Target, the polymerase nucleotidyl transferase domain-containing protein from Candidatus Amesbacteria: MGTDQIISAIKPVLLKHGVMKAELFGSAARGEMGPGSDVDVLVELPKKTGLLDLIRLRRDLKTRLERNVDVVTYRALNSRLIPYVMADTMRVI
Starting design, a 93-residue minibinder: MKFDIEEAAEYIAEFYYAKEPGGYVSVEIIKEDDEYVYILFRQLPGTLLRIKKSILAIIYELKKNGELSEEILDEILEENAEDVDIEPSELNQ

Backbone model:
């Protein structure tokens, strides 16, 4: 599954969960995924998102892609890693 | 049964937020009564996770025994915890 196909697959799931901003990063964004690679997604979550909501989002994404999806919030991203992560993102929403 | 409530809360955060090298994980026990603990995950600032101390103790023991997995933790939390809205006065610290 290529990067554009991943974007098309996850965008409806993210929108269903109220995500207003999201970007792929890592190997999926660079088109460099190996077999069984995780898909890395940066998201901006709705203001009242709880942990159980995050668990459900992660599960829906995993079901849609049939592989693990690592969901990272922009708030959680380590400031030392921001330049490296943000250099190679692909916009989803 | 005696266990470190803050350490148990950190175990939960580690499964969902500390997957990236140098990822930031921050939890705070906002309040505690005889039966329940109310945990703030700073990556999800609009809600608290309410969970019974007895359930948090089980999570603690499973982690210590090397038996805690993301799948098991998801199930425990979905069956036994609740996301609750945070009051504005609880955020102003």
């Amino acid at each position: 599954m290529g990067t554009d196909q991943i974007i098309s697959a996850i965008k409806p799931v993210l929108l269903k969960h109220g995500v207003m901003k999201a970007e792929l990063f890592g190997s999926a964004a660079r088109g460099e995924m190996g077999p069984g690679s995780d898909v890395d997604v940066l998201v901006e979550l709705p203001k009242k998102t709880g942990l159980l909501d995050l668990i459900r989002l992660r599960r829906d994404l995993k079901t849609r892609l049939e592989r693990n999806v690592d969901v990272v919030t922009y708030r959680a991203l380590n400031s030392r890693l921001i330049p490296y992560v943000m250099a190679d993102t692909m916009r989803v929403i | 049964m005696k266990f470190d409530i803050e350490e148990a809360a950190e175990y939960i955060a580690e499964f969902y937020y500390a997957k990236e090298p140098g990822g930031y994980v921050s939890v705070e026990i906002i309040k505690e009564d005889d039966e329940y603990v109310y945990i703030l995950f700073r990556q999800l600032p609009g809600t608290l996770l309410r969970i019974k101390k007895s359930i948090l103790a089980i999570i603690y023991e499973l982690k210590k025994n090397g038996e805690l997995s993301e799948e098991i933790l998801d199930e425990i939390l979905e069956e036994n915890a609740e996301d609750v809205d945070i009051e504005p006065s609880e955020l102003n610290q």

The structures and the verdicts below are all computed: each variant is judged from a predicted model of the complex and how well its interface scores, not from an experiment.

The site centers on a target helix that presents Leu51, Leu52, Leu54 and Ile55 beside the basic residues Arg58 and Arg59. A loop containing Lys48, Thr49 and Gly50 leads into it, and Ala76 lies at another edge. In the starting model, the binder's Tyr16, Tyr17, Phe41, Leu44 and Leu49 meet Leu51, while its third helix supplies Asp74 and Leu77 against Ile55. Binder Glu70 and Glu78 form salt bridges with target Arg58 and Arg59, respectively. Binder Thr47 and Asp83 hydrogen-bond to the target backbone around Thr49 to Leu52. This design is the first baseline; a variant replaces it only when predicted to improve binding.

The first variant combines P45A, in a binder loop, with L49V, on the third strand. Pro45 only grazes target Arg75, while Leu49 packs against Leu51. Together the mutations are predicted to impair binding severely, and the baseline stands. The model no longer places the binder with confidence, so no new contacts can be read. A smaller side chain at both positions may leave the interface underfilled, but the two effects cannot be separated.

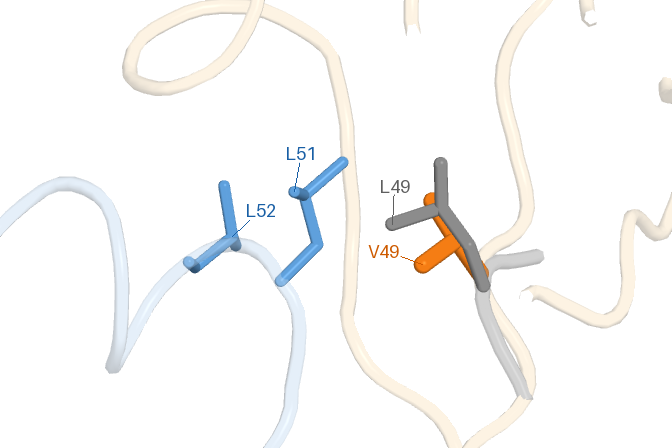
Close-up of L49V near target Leu51 and Leu52, with the old side chain gray, the new one orange and the target's residues blue. Dashes in these pictures mark polar contacts in a single prediction; a bond that most other predictions lack is treated as absent in the text.

G22L and L49M come next. Gly22, in a loop, lies loosely near target Asn78, and Leu49 again covers Leu51. Predicted affinity is essentially unchanged, so the baseline is kept. Leu22 reaches target Phe25, Leu77 and Leu81, and Met49 still covers Leu51. The added apolar contact at position 22 brings no clear predicted gain, and the contacts do not explain why.

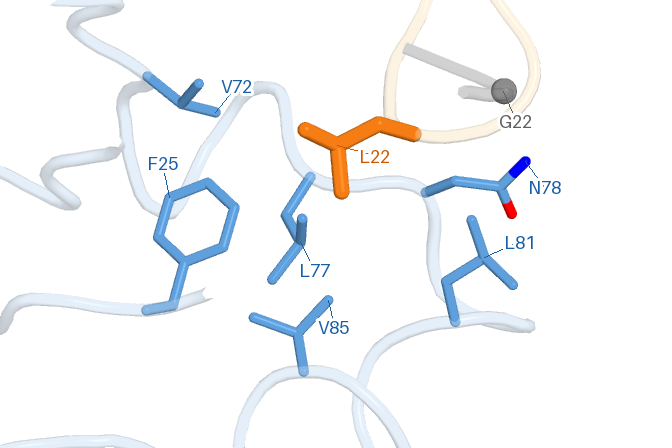
Close-up of G22L near target Phe25, Leu77, Asn78 and Leu81, with the old binder laid onto the new pose.

Another variant carries E20Q and G46E, both in loops, and L49I on the strand. Glu20 sits near target Asp40, an unfavorable pairing of like charges; Gly46 brushes Lys47; Leu49 packs on Leu51. The set is predicted to impair binding, leaving the baseline in place. Gln20 has no steady partner, Glu46 only skims Thr49, and Ile49 keeps its contact with Leu51. Elsewhere, Leu44 trades Thr49 and Gly50 for Arg75. That shift may contribute to the loss, though no single mutation can be blamed.

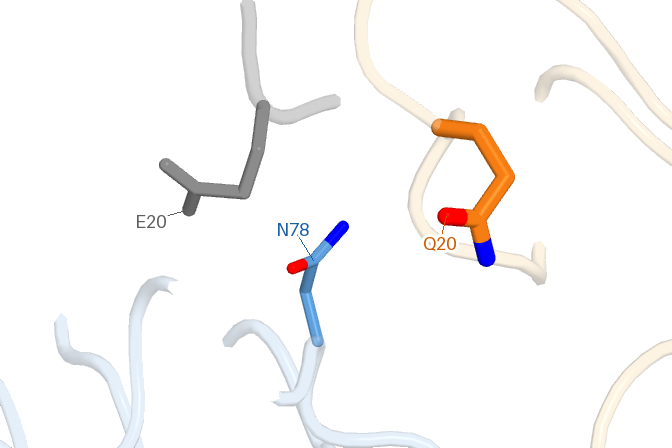
Close-up of E20Q, with target Asn78 drawn.

Y17F and E78L are then tested together. Tyr17, in a loop, packs on target Leu51 and Leu54; Glu78, on the third helix, touches Ile55 and pairs with Arg59. This variant is predicted to improve binding, and both mutations enter the baseline. Phe17 keeps the same two leucine contacts without the hydroxyl. Leu78 gives up the salt bridge but spreads over Leu52, Ile55, Arg56 and Arg59. A plausible reason is that an apolar side chain suits this largely apolar patch better than a charged one.

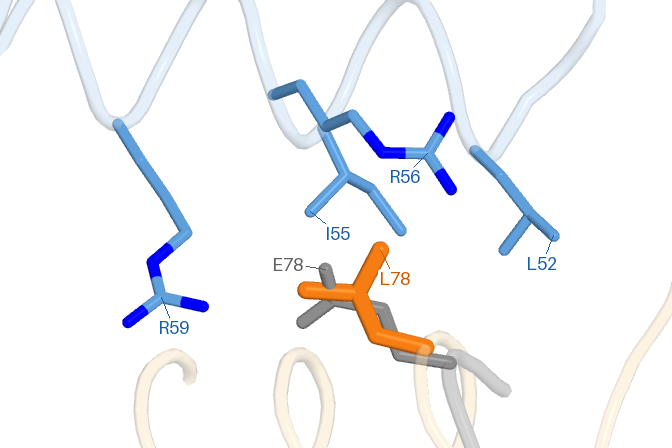
Close-up of E78L with target Leu52, Ile55, Arg56 and Arg59.

The next variant has L44H in a loop, plus E70Y and D74Y on the third helix. Leu44 packs on Gly50 and Leu51, Glu70 forms a salt bridge with Arg58, and Asp74 contacts Ile55 and Arg59. There is a large predicted loss of binding, and the baseline is retained. With no confident placement, new contacts cannot be assigned. The mutations remove two acidic residues facing a basic stretch of the target, which may matter, as may the more polar His44.

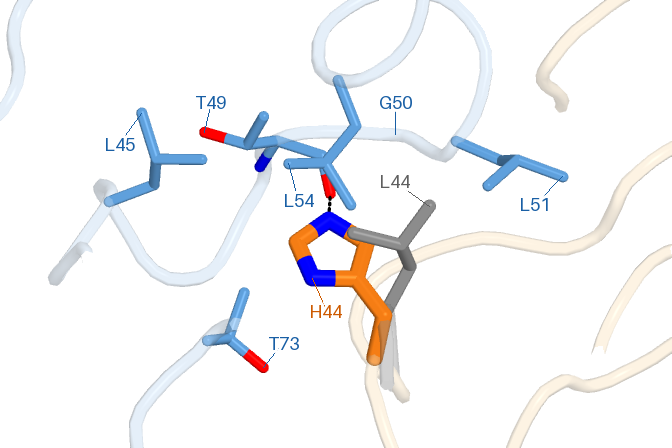
Close-up of L44H around target Thr49, Gly50, Leu51 and Leu54.

F17M, F41Y and E71R follow. Phe17 rests on Leu51 and Leu54, Phe41 on the second strand covers Leu51, and Glu71 on the third helix pairs with target Lys62. Predicted affinity barely moves, and the baseline does not change. Met17 only grazes Leu51, Tyr41 maintains its contact there, and Arg71 finds no steady partner. Glu70 now pairs with Lys62, which may offset the charge pair lost at position 71.

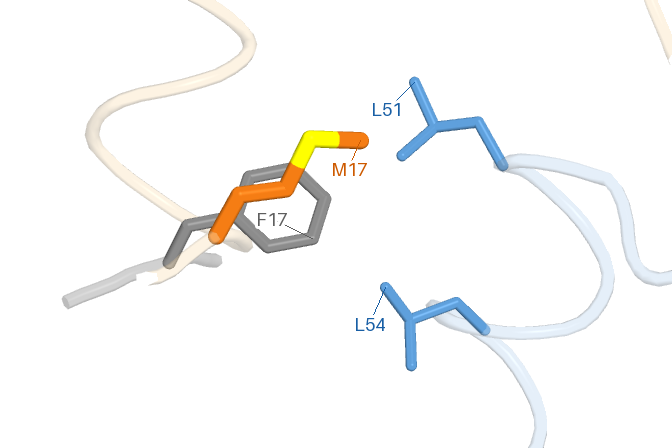
Close-up of F17M beside target Leu51 and Leu54.

A further variant joins Q43E, in a loop, to E61N and L62K on the second helix. Gln43 packs on target Ala76, whereas Glu61 and Leu62 have no steady target contact. Binding is predicted to improve, and all three mutations are carried forward. Glu43 lies lightly against Thr73, Arg75 and Ala76; Asn61 and Lys62 remain away from the target. Nearby, the backbone of Arg42 gains a hydrogen bond to Arg75, and Lys19 pairs with Asp40. An acidic residue near Arg75 may help, but the variant does not isolate it.

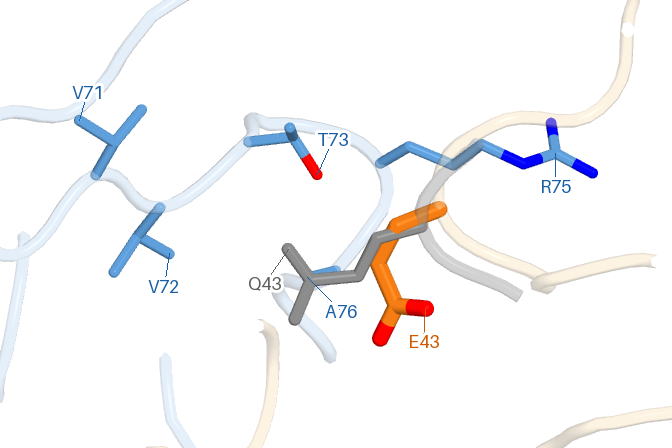
Close-up of Q43E near target Thr73, Arg75 and Ala76.

Now E6R on the first helix is combined with E70L and L73A on the third. Glu6 and Leu73 touch nothing steadily, while Glu70 pairs with Arg58. The prediction is roughly a tie, so the baseline stays. Leu70 still packs on Arg58 but loses the charge pair, and Asp74 forms salt bridges with both Arg58 and Arg59. That substitution of one acidic partner for another may explain why the change is tolerated.

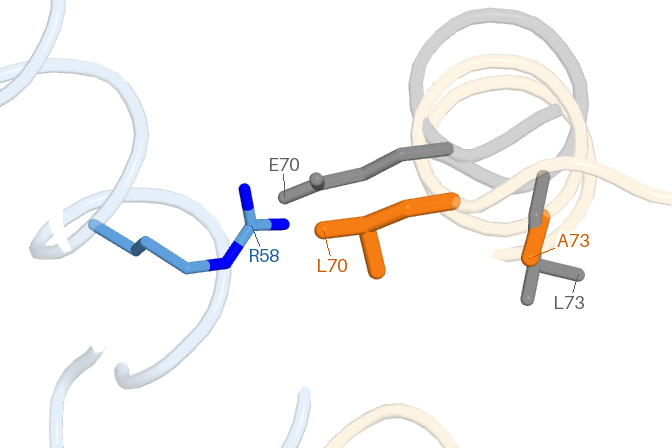
Close-up of E70L and L73A, with target Arg58.

L44F, A81V and D83E are introduced at once. Leu44 packs on Gly50 and Leu51; Ala81, in a loop, grazes Leu52; Asp83, on the fourth strand, hydrogen-bonds to the backbone of Leu51, Leu52 and Asp53. Predicted affinity is lower, and the baseline remains. Phe44 touches more of the target, from Leu45 to Leu54, and Val81 still grazes Leu52. Glu83 loses the bond to Asp53, while Phe17 loses Leu54. Extra contact from a larger residue 44 evidently does not compensate, though the cause is not isolated.

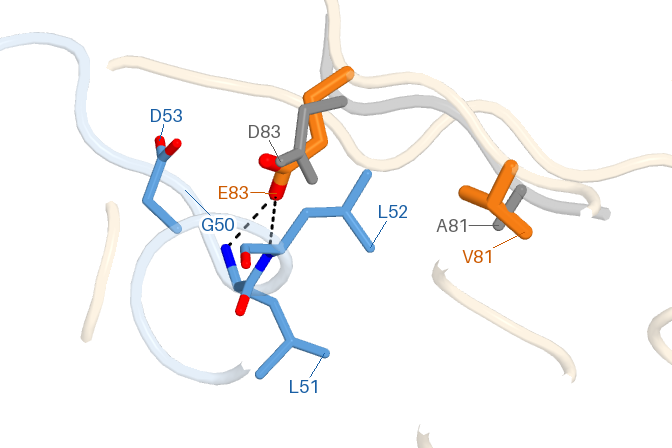
Close-up of D83E and A81V near target Gly50, Leu51, Leu52 and Asp53.

Two neighboring loop mutations, E43M and L44E, are paired. Glu43 lies lightly on Thr73, Arg75 and Ala76, and Leu44 packs on Gly50 and Leu51. The pair is predicted to impair binding; neither mutation is kept. Met43 moves to Gly50, Glu44 turns to Arg75, and the Arg42 backbone bond to Arg75 disappears. The swap may put a charge where an apolar side chain had covered Leu51.

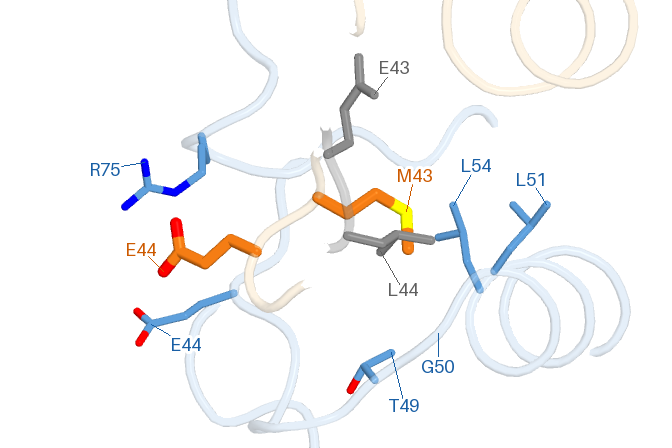
Close-up of L44E and E43M near target Gly50, Leu51 and Arg75, with the old binder laid onto the new pose.

The following variant contains A18L, P21E and E90Q, all in loops. None of the original residues has a steady target contact. A predicted gain results, and the three mutations join the baseline. Leu18 packs on Val72, Glu21 forms a salt bridge with Arg80, and Gln90 stays clear of the target. Glu43 also gains a hydrogen bond to Thr73. Apolar contact and opposite charges offer a reasonable explanation, without showing which mutation matters most.

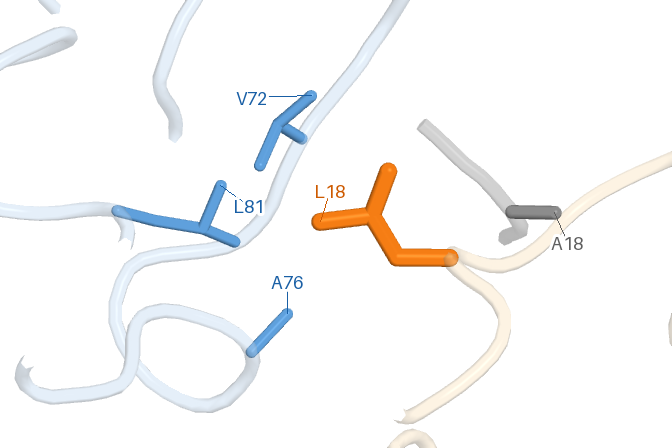
Close-up of A18L near target Val72, Ala76 and Leu81.

Y16L, T47E and L49M alter three contacting positions. Tyr16, on the first helix, packs on Leu51, Ile55 and Arg58; Thr47, on the third strand, packs on Lys48 and Gly50 and hydrogen-bonds to the backbone of Thr49; Leu49 covers Leu51 and Leu52. Predicted affinity is lower, so the baseline is unchanged. Leu16 retains only Leu51, Glu47 sits near like-charged Asp53, and Met49 keeps both leucines. The reduced reach at position 16 and the unfavorable charge at 47 are both possible causes.

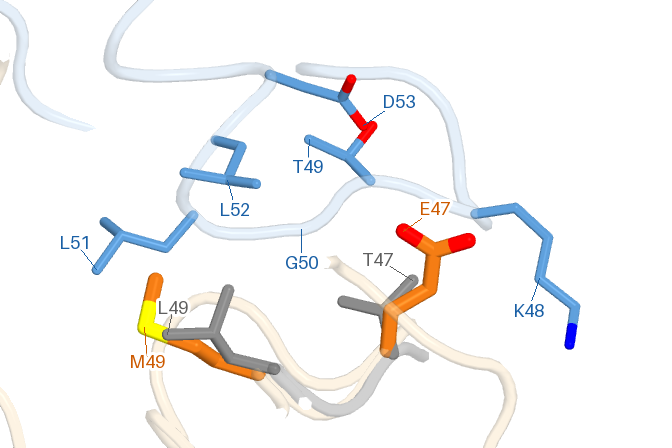
Close-up of T47E and L49M near target Lys48, Thr49, Gly50, Leu51 and Asp53.

I12E, on the first helix, is tried with P45Q. Ile12 grazes Leu51, and Pro45 now packs on Arg75. The result is a severe predicted loss, and the baseline holds. Glu12 has no steady contact, Gln45 only skims Arg75, and Tyr16 lets go of Ile55 and Arg58. Placing a charge at the apolar position 12 may disturb this helix, but P45Q could also contribute.

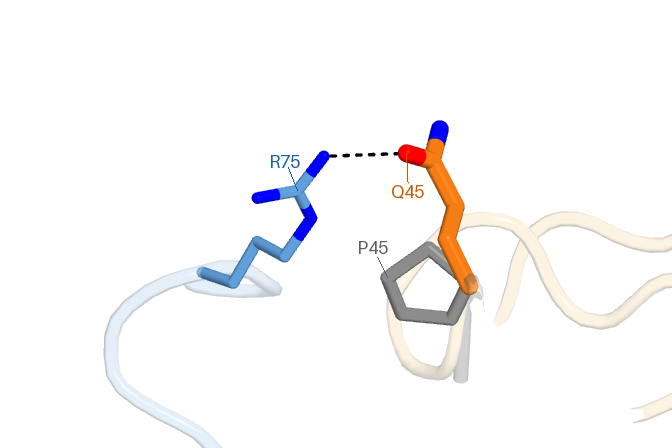
Close-up of P45Q beside target Arg75.

P45S, L78A and D85E form another combination. Pro45 packs on Arg75; Leu78 covers Leu52, Ile55, Arg56 and Arg59; Asp85, on the fourth strand, grazes Lys48. Binding is predicted to weaken, and the baseline is kept. Ser45 still meets Arg75 and Glu85 gains a salt bridge with Lys48, but Ala78 merely brushes Leu52. Loss of apolar surface at position 78 is a likely contributor.

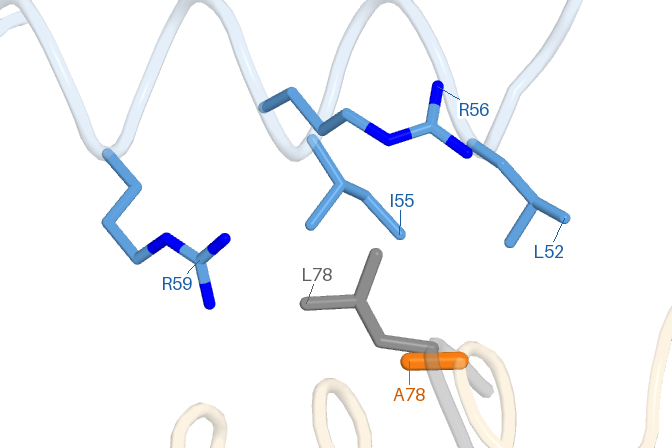
Close-up of L78A with target Leu52, Ile55, Arg56 and Arg59.

L18G, L40A and E70Q are assessed together. Leu18 packs on Val72, Leu40 on the second strand has no steady target contact, and Glu70 pairs with Arg58. The trio brings a predicted loss, and the baseline stays put. Gly18 and Ala40 make no steady contact, and Gln70 only grazes Arg58. Losing both an apolar contact and a charge pair could account for this, although L40A remains a confounder.

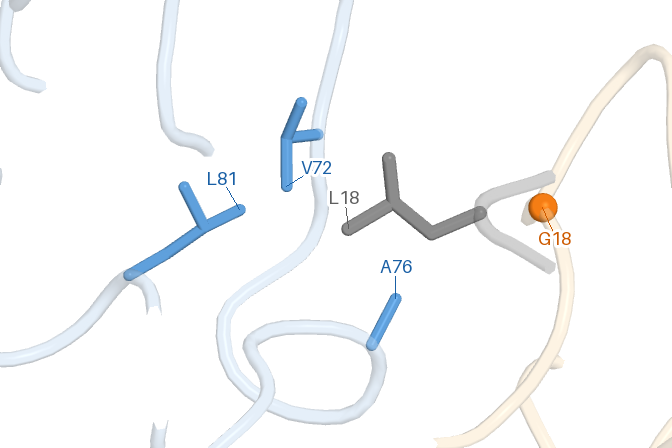
Close-up of L18G near target Val72, Ala76 and Leu81.

In F41L and L44Q, Phe41 begins on Leu51, and Leu44 packs on Thr49, Gly50 and Leu51. Predicted affinity is much lower, and the baseline survives. Leu41 still meets Leu51, but Gln44 keeps only Gly50. Glu21 also loses Arg80. A polar residue 44 and a non-aromatic residue 41 may both be poor fits, and their shares are unresolved.

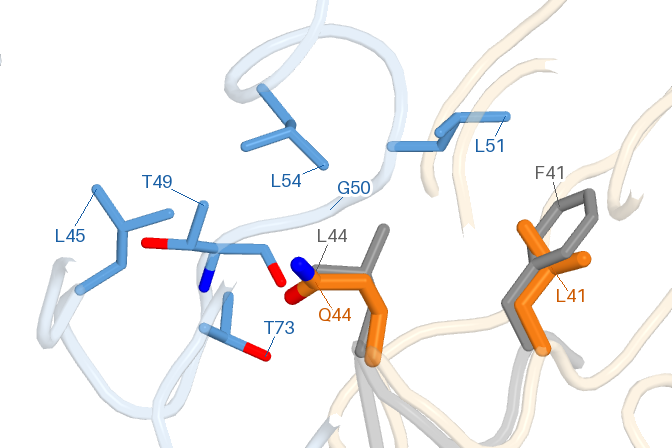
Close-up of L44Q and F41L near target Thr49, Gly50 and Leu51.

E21H and P45V, in loops, accompany E75D on the third helix. Glu21 pairs with Arg80, Pro45 packs on Arg75, and Glu75 pairs with Arg59. This combination is predicted to impair binding and is not adopted. His21 shifts to Leu81, Val45 keeps Arg75 and adds a backbone hydrogen bond with Lys48, and Asp75 preserves its salt bridge. The lost acidic partner for Arg80 is one plausible cause.

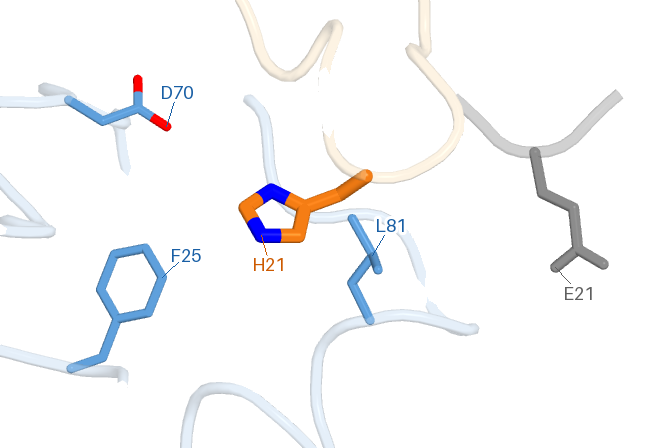
Close-up of E21H near target Phe25, Asp70 and Leu81, with the old binder laid onto the new pose.

F15P, on the first helix, is paired with E82L on the fourth strand. Phe15 grazes Arg58, and Glu82 grazes Leu52. Predicted affinity is about the same, and the baseline is not replaced. Pro15 makes a backbone hydrogen bond to Arg58, Leu82 still only grazes Leu52, and Asp74 loses Arg59. These peripheral changes give no clear reason to prefer either version.

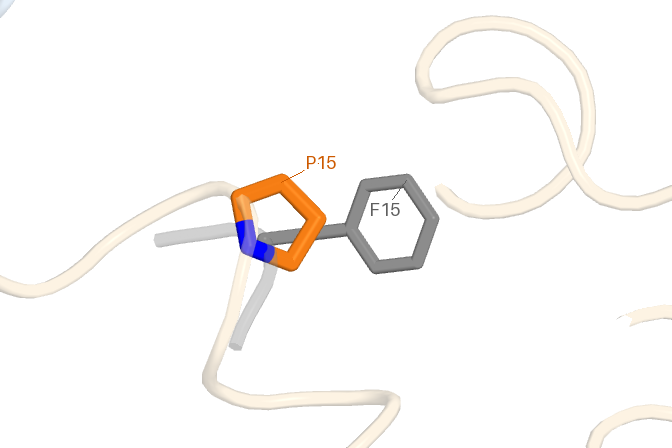
Close-up of F15P, where no target residue is close enough to be drawn.

The best design is therefore the baseline carrying Y17F, E78L, Q43E, E61N, L62K, A18L, P21E and E90Q. It is predicted to bind far better than the starting design, with a confidently modelled interface.

Best design: MKFDIEEAAEYIAEFYFLKEEGGYVSVEIIKEDDEYVYILFRELPGTLLRIKKSILAIIYNKKKNGELSEEILDEILLENAEDVDIEPSQLNQ

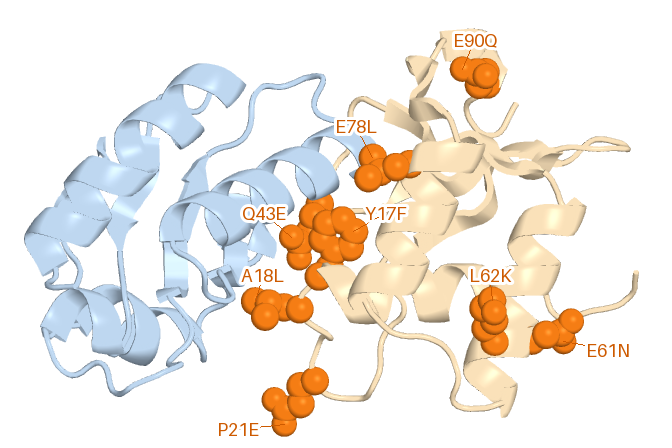
The whole final complex, with the target pale blue, the binder pale orange and the side chains that differ from the start shown as orange spheres.

For this target, the predictions favor an apolar center over Leu51, Leu52, Leu54 and Ile55. Binder positions 17, 41, 44, 49 and 78 carry much of it. Leucine is the best choice seen at 44: histidine, phenylalanine, glutamate and glutamine all appear in weaker predicted variants, though always with other mutations. Position 78 favors leucine over glutamate or alanine, with the same caution. Position 41 tolerates tyrosine, position 17 tolerates methionine, and position 49 accepts methionine in one combination. Tyr16 adds broad contact reaching Arg58.

Around that center, acidic side chains suit the target's arginines: Glu21 faces Arg80, Glu70 faces Arg58, and Asp74 and Glu75 face Arg59. Glu70 is not indispensable, since leucine is tolerated there when Asp74 takes over the pairing. Glu43 suits the edge near Thr73 and Ala76, and Leu18 suits Val72. Thr47 and Asp83 are worth keeping for their hydrogen bonds to the target backbone, and Pro45 for its contact with Arg75; every variant that changes one of these three is predicted to be weaker, but never through that mutation alone. The predictions advise against polar or charged residues at 44, a charge at 12, and acidic groups near Asp53 unless, like Asp83, they also bond to the backbone.